# Shaping a minibinder's interface with a DinB-like protein

The target is a DinB-like domain-containing protein from Bacteroidota.

Target sequence: MGVEEIINELSRNPKVFNEMLENLSSDLIIWKSKPTDWCILEIVCHLVDEEKEDFRTRVKHSLETPAKPLIPIHPQNWPAERGYLEQDFGVALKQFTTERNDSILWLRKLINPLWDSAIDHPELGKISALSFLTNWLAHDYHHIRQINAIKHSYLKHNSSDGLTYAGKW

Starting binder: LKKLPPKERKALNKRLKKEVRAALKEAKKMKAAGASKEDIADYLEAFKDTISSEELYNMDPKTYDMLRMLTMLADNN

Folding the sequences together gives this model.
Amino acid sequence: MGVEEIINELSRNPKVFNEMLENLSSDLIIWKSKPTDWCILEIVCHLVDEEKEDFRTRVKHSLETPAKPLIPIHPQNWPAERGYLEQDFGVALKQFTTERNDSILWLRKLINPLWDSAIDHPELGKISALSFLTNWLAHDYHHIRQINAIKHSYLKHNSSDGLTYAGKW
Amino acid sequence: LKKLPPKERKALNKRLKKEVRAALKEAKKMKAAGASKEDIADYLEAFKDTISSEELYNMDPKTYDMLRMLTMLADNN
């Protein structure tokens, strides 16, 4: 998949997320199969913060200032540190759409970007802007899969059926 | 999930940093020996799975960020 195709998919994905997430019940939005799992609300808040502080920032960093060291992030701690469970779901979902649209506007204004431009991580070696861009799309698919797994698990939890008629999940 | 007291957290992070660096060293060794990208990725994912949720929660940002990016090593040929 080329850069243009990756950017096109990133541009489409706010619609995919909105269709998956609009009009969900308040019970489903905060439901967790295990206490250590994330719920849908936490995932959407995570998507907002990852957009701003991880993927958009790291693609820009790699393209514009690759000689500067990355600022480390710890997104696993953000749900507790930033109070994700206290956030309004509709506001968070709208904010994700806005942040992604801003990201796409920025990406499409780039003139002949050097996608092979790379940071030089002291332990990991070179990591390219292309690698961050590609993983940005992979991150979307990871959370789309995760949201579907939560919905399936919730349906199973609230059912007397094992839900294996269409095959093993 | 609970933040560990400072002394315990410092000791945990010293161990985790050592383990993450050892996993990176092993991945580099595998790459130099001609291991496939898939084999290196499988090794690194198995290593990530040995770290508990509590350990991740207490991990320093620098170590966590390196852990998260480990699989990019398999892709950088």

All structures and binding outcomes here come from prediction, not measurement.

## Helix 3 and its surroundings

The short version for Ser53→Asp with Leu56→Ala, both in the binder's helix 3: likely better binding than the starting design. Ser53 only grazes target Thr36, and Asp53 has no stable partner. Position 56 hydrogen-bonds to target His74 through its backbone, so alanine keeps that bond. Elsewhere, binder Arg68 settles against target Pro75 and near the like-charged Arg58, while binder Met72 leaves target Asn135. These contacts do not clearly explain the gain, and neither mutation can claim it alone. This mutant becomes the working design.

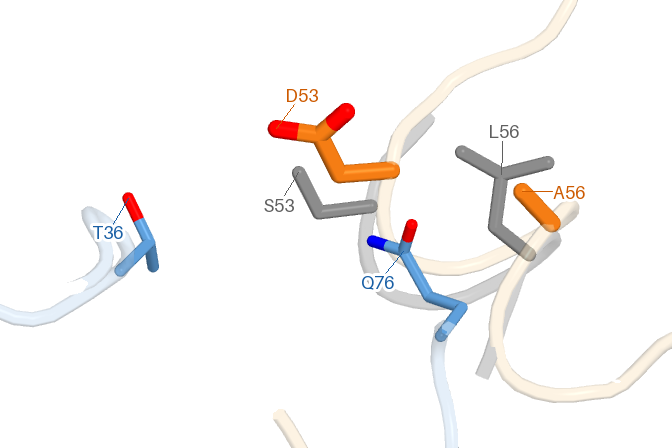
Ser53→Asp and Leu56→Ala near target Thr36 and Gln76, with old side chains gray, new ones orange and target residues blue. Only one of the repeated predictions is pictured each time, with dashes for its possible hydrogen bonds; the description keeps to bonds found in a majority of the models.

Set against the working design, Tyr57→Ser with Thr63→Leu is predicted to outperform it. In helix 3, Tyr57 rests against target Asn77, whereas Ser57 makes a backbone hydrogen bond to it. Position 63, in helix 4, has no lasting target contact either way. Leucine favors a helix more than threonine does and may steady the binder, but the two effects cannot be separated. Both mutations carry forward.

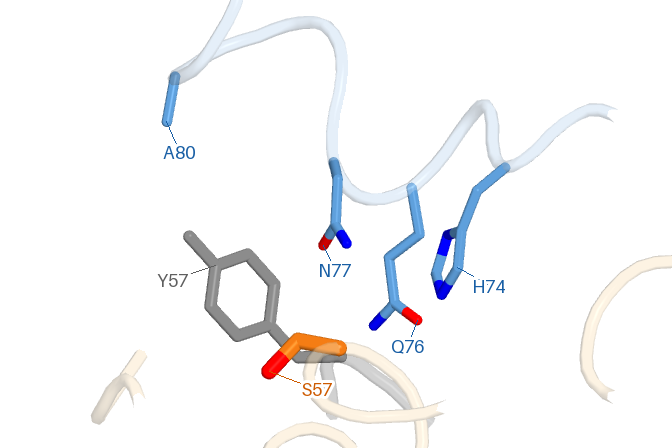
Tyr57→Ser beside target His74, Gln76, Asn77 and Ala80.

## Helix 1 and the target's Glu123 loop

Under Leu24→Arg, predicted affinity hardly moves. Leu24, in helix 1, lies against target Glu123 and Leu124. Arginine still touches Glu123 and hydrogen-bonds to its backbone, but gives up Leu124, which binder Leu73 now contacts. The trade appears even, and Leu24 stays.

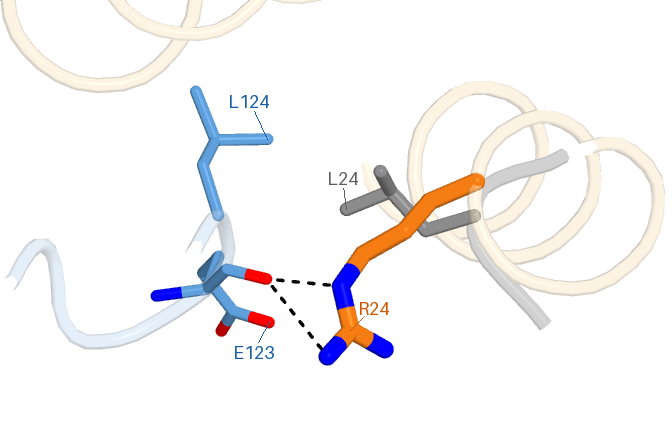
Leu24→Arg next to target Glu123 and Leu124.

## The face of helix 4

Tyr64→Thr, compared with the working design, is predicted to reduce affinity sharply. The tyrosine spreads from helix 4 across target His74, Pro75 and Gln76. Threonine reaches only His74, although it hydrogen-bonds there, and binder Met69 picks up target Ile127. These additions apparently cannot replace the broad surface of an aromatic ring, and the mutant is dropped.

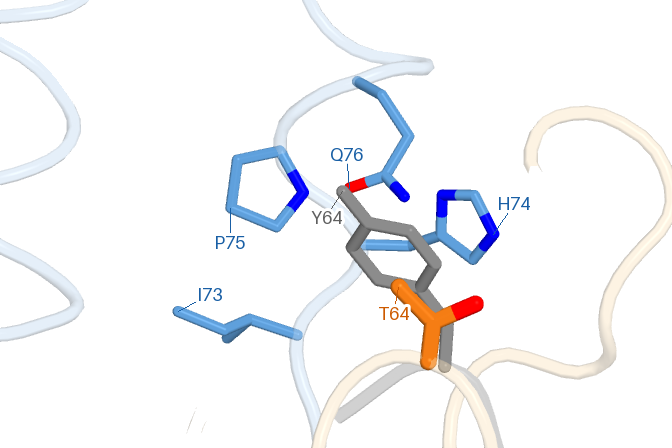
Tyr64→Thr beside target Ile73, His74, Pro75 and Gln76.

From what the model says, Lys62→Trp likely has little effect on binding. Near the start of helix 4, lysine leans on target Pro72; tryptophan does the same and also reaches target Glu123. A larger footprint need not bring a benefit. The working design keeps Lys62.

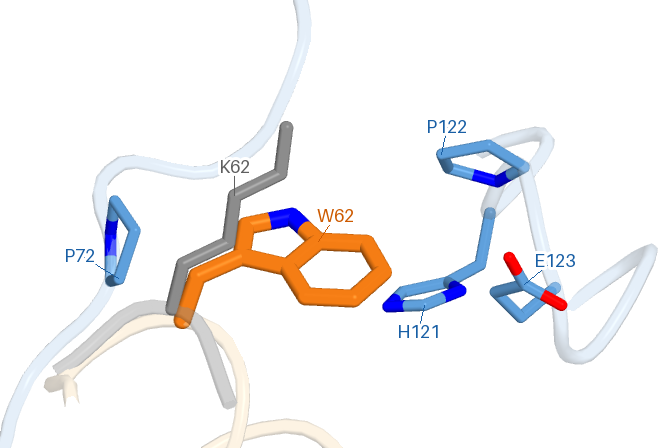
Lys62→Trp with target Pro72, His121, Pro122 and Glu123.

In short, Asp65→Glu with Met72→Tyr likely means much worse binding. Glu65 keeps the salt bridge to target Arg58 but loses aspartate's packing against target Pro72. Tyr72 retains methionine's contacts with target Ile127, Ser131 and Phe132 and adds Asn135. Meanwhile, binder Leu24 loses target Leu124 and binder Lys62 loses target Pro72. The larger side chains may disturb how the helix seats, though either could be responsible. Neither is kept.

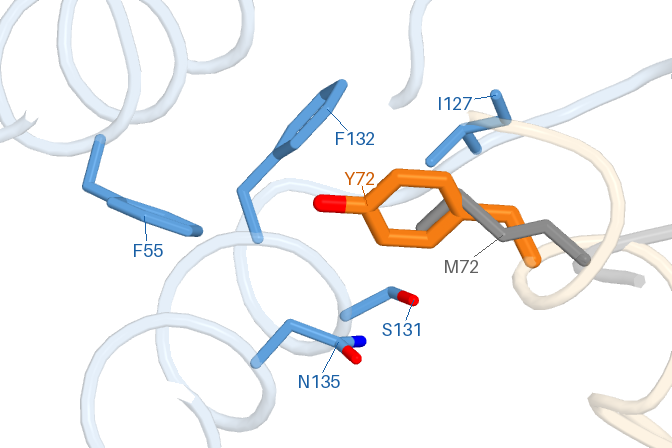
Met72→Tyr among target Phe55, Ile127, Ser131, Phe132 and Asn135.

The mutant carrying Tyr64→Arg and Asn76→Met is predicted to fall far below the working design. It removes the ring covering target His74 through Gln76 and, at the end of helix 4, the asparagine that hydrogen-bonds to the backbone of target Lys126. The model cannot place this binder reliably, so there are no new contacts to interpret. Both mutations are discarded.

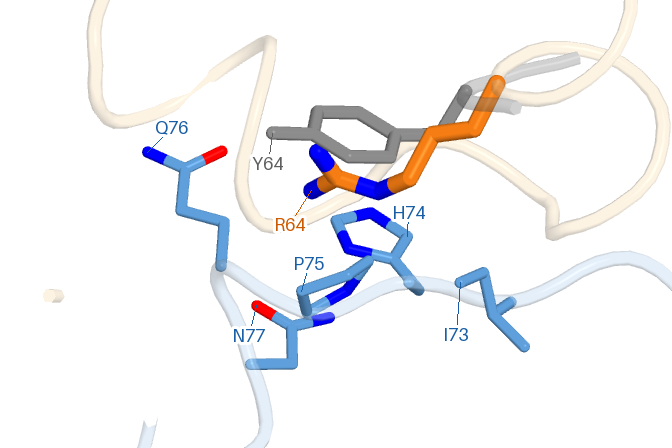
Tyr64→Arg, with the mutant overlaid on the working design's pose, near target Ile73 through Asn77.

With Tyr64→Gln and Met72→Gln, expected affinity drops steeply. Polar amides replace the side chains that cover target Pro75 and the hydrophobic target pair Ile127 and Phe132. Poorer packing at either site is plausible, but the modelled binding position is too uncertain to show it. The working design is unchanged.

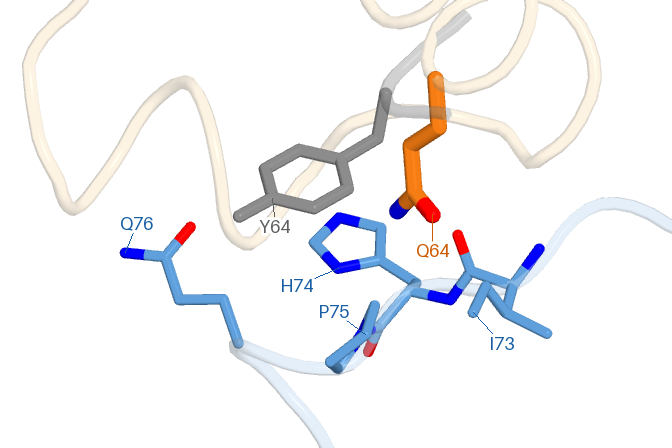
Tyr64→Gln, superimposed on the working design's pose, near target Ile73 through Gln76.

Relative to the working design, Met69→Phe is predicted to reduce affinity. From the middle of helix 4, methionine nestles among target Leu70, Leu124 and Phe132. Phenylalanine keeps these and adds target His121 and Ile127, while binder Pro61 gains target Pro72. The contacts alone do not explain the loss; perhaps a flexible chain fits this patch better than a rigid ring. Met69 remains.

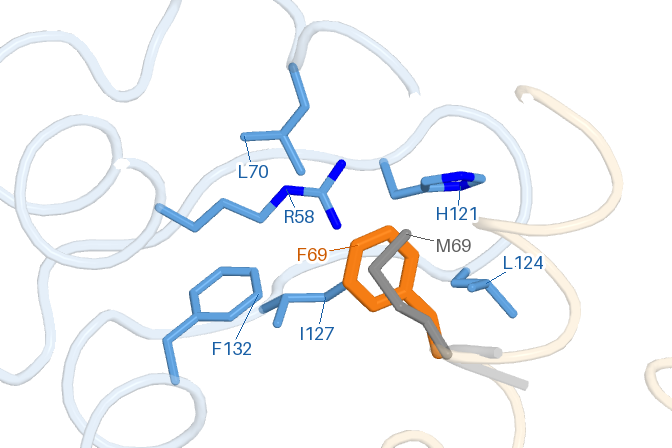
Met69→Phe among target Arg58, Leu70, His121, Leu124, Ile127 and Phe132.

## The N-terminal edge

According to the model, Leu1→Asn likely leaves binding about the same. In the binder's opening loop, leucine merely brushes target Thr36 and Gln76, and asparagine brushes only Gln76. There seems to be little interaction to lose here, and the mutation is not adopted.

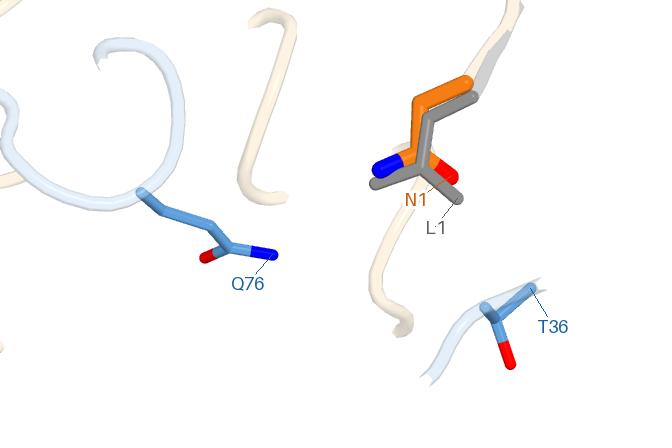
Leu1→Asn near target Thr36 and Gln76.

## The patch around target Leu124 and Ile127

The short version for Met72→Glu: likely worse binding. Methionine's packing against target Ile127, Ser131 and Phe132 gives way to hydrogen bonds with target Ser131 and Asn135, and binder Met69 moves against Ile127. The new bonds probably fail to repay the lost nonpolar contact and the cost of stripping water from a carboxylate. Met72 stays.

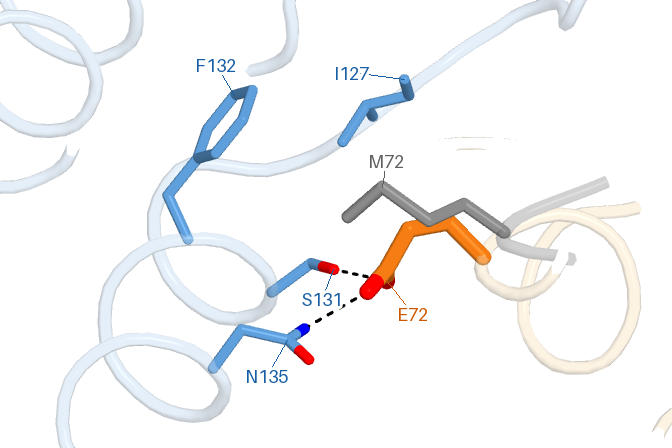
Met72→Glu facing target Ile127, Ser131, Phe132 and Asn135.

Set against the working design, Leu73→Tyr is expected to outperform it. Leucine, late in helix 4, scarcely reaches target Leu124, whereas tyrosine packs against it. Binder Met69 and Asn76 both gain contact with target Ile127, and Asn76 shifts its hydrogen bond from the backbone of target Lys126 to that of Ser128. The longer side chain may help this end of the helix sit more snugly. Tyr73 joins the working design.

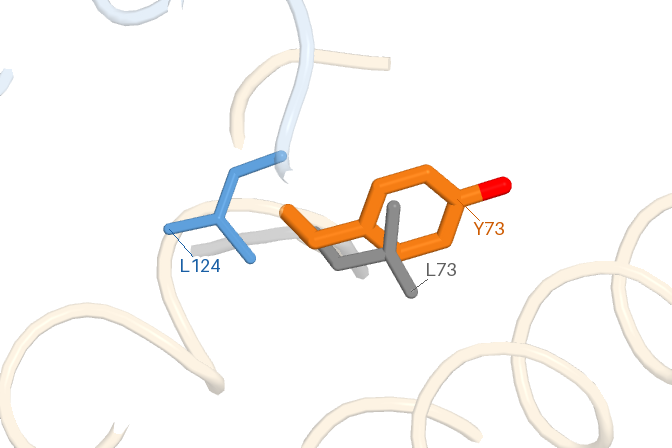
Leu73→Tyr beside target Leu124.

## Along helix 4 and its tail

Under Tyr64→Thr, now made in the design carrying Tyr73, predicted affinity moves downward. Threonine again touches target His74 while abandoning Pro75 and Gln76, this time without the hydrogen bond. The loss is less severe than before, but its recurrence suggests that the ring's coverage matters in both settings. Tyr64 is retained.

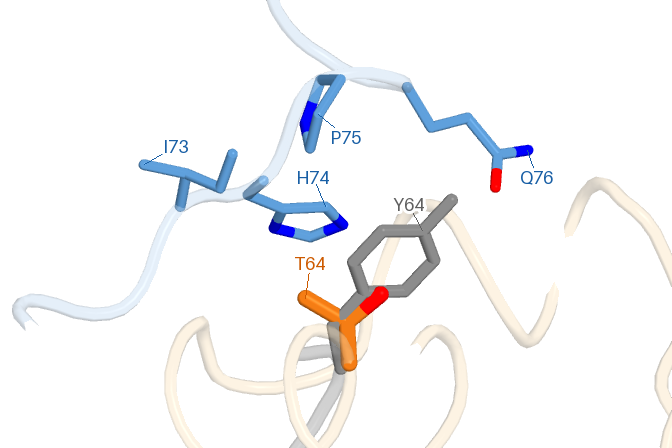
Tyr64→Thr against target Ile73, His74, Pro75 and Gln76.

Asp65→Ile with Arg68→Met is predicted to reduce affinity greatly compared with the working design. Asp65 forms a salt bridge with target Arg58 and touches Pro72; Arg68, one helical turn along, pairs with target Glu50 and Asp54 and touches Pro75. Neither nonpolar replacement holds a consistent target contact, and binder Lys62 also loses Pro72. Removing the matched charges together is a likely cause. The mutant is set aside.

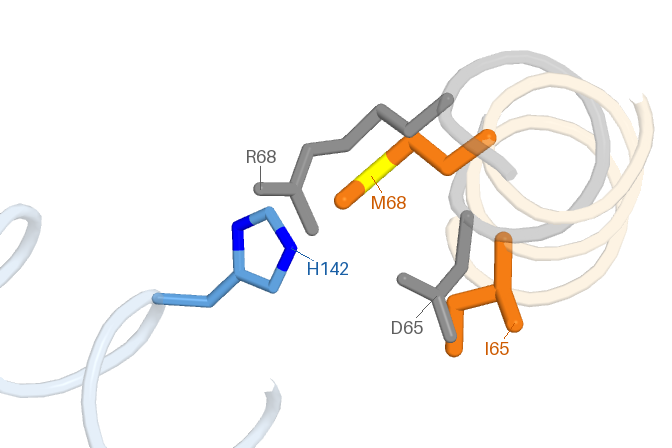
Asp65→Ile and Arg68→Met, with the old binder overlaid on the new pose and target His142 drawn.

From what the model says, Asn77→Met at the binder's C terminus likely makes little difference to binding. The asparagine hydrogen-bonds to the backbones of target Leu124 and Lys126. Methionine finds no regular partner, and binder Met69 loses target Ile127. Bonds at a chain end may be worth little because water competes readily for them. The working design keeps its asparagine.

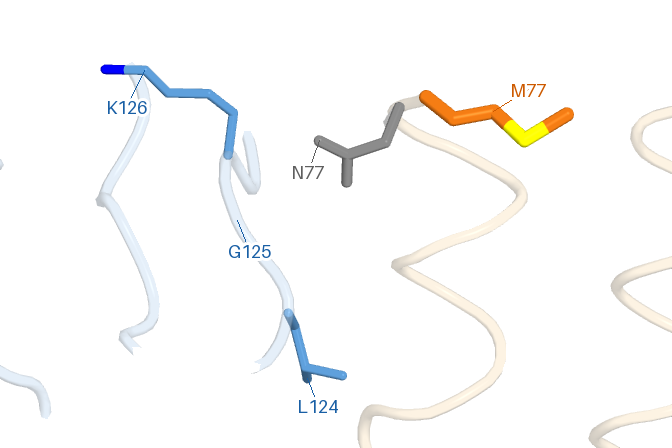
Binder Asn77→Met near target Leu124, Gly125 and Lys126.

In brief, Asp65→Val with Met66→His likely gives far worse binding. Valine touches target Pro72 and Ile73 but cannot form the salt bridge to Arg58. Histidine, though more polar, meets the same target residues as methionine: His121, Glu123 and Leu124. Binder Pro61 gains target Pro72, but binder Arg68 draws away from target Arg58 and Pro75, and binder Met69 from target Phe132. The missing salt bridge is a reasonable suspect, although His66 may contribute. Neither mutation carries forward.

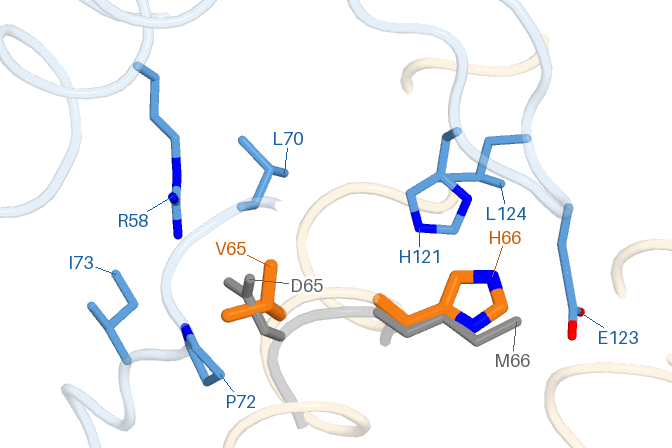
Asp65→Val and Met66→His among target Arg58, Leu70, Pro72, Ile73, His121, Glu123 and Leu124.

The mutant with Pro61→Tyr and Arg68→Met is predicted to roughly match the working design. At the start of helix 4, proline touches only target His74; tyrosine adds target Pro72 and Ile73 and a hydrogen bond to Glu81. Met68 gives up the salt bridges to target Glu50 and Asp54, but sheds the like charge near target Arg58 and lies against Ile73 and Pro75. Gains may offset losses, or Arg68 may matter less than its salt bridges suggest. The working design stays as it is.

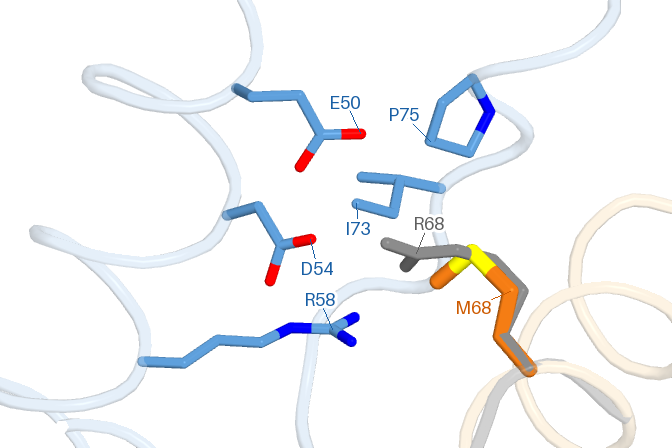
Arg68→Met beside target Glu50, Asp54, Arg58, Ile73 and Pro75.

## The whole interface

The best design in the series carries Ser53→Asp, Leu56→Ala, Tyr57→Ser, Thr63→Leu and Leu73→Tyr. It is predicted to bind far better than the starting design, and its interface is modelled with confidence.

Final sequence: LKKLPPKERKALNKRLKKEVRAALKEAKKMKAAGASKEDIADYLEAFKDTISDEEASNMDPKLYDMLRMLTMYADNN

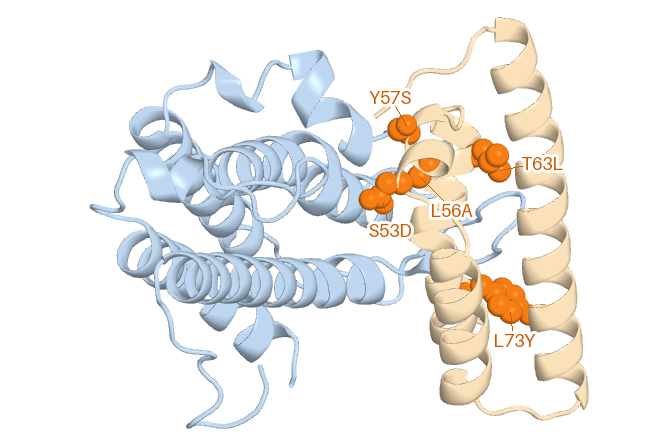
The final complex, with the target pale blue, the binder pale orange and side chains that differ from the start as orange spheres.

The predictions favor an interface carried by the binder's helix 4. They prefer a broad aromatic side chain, tyrosine, at 64 across target His74 to Gln76. Over the patch formed by target Leu124, Ile127 and Phe132, they favor flexible, nonpolar methionines at 69 and 72, with tyrosine at 73. A short acidic side chain at 65 appears to suit target Arg58, although Asp65 is never changed alone. Binder Arg68 complements target Glu50 and Asp54, but methionine is tolerated there alongside Tyr61.

Helix 3 engages target His74, Gln76 and Asn77 through its backbone. Small side chains at binder positions 56 and 57 are favored, at least when paired with Asp53 and Leu63, while the substitutions tried at 1, 24, 62 and 77 change little.

The predictions argue against removing the ring at 64, placing phenylalanine at 69 or a negative charge at 72, and stripping the charges from 65 and 68 together.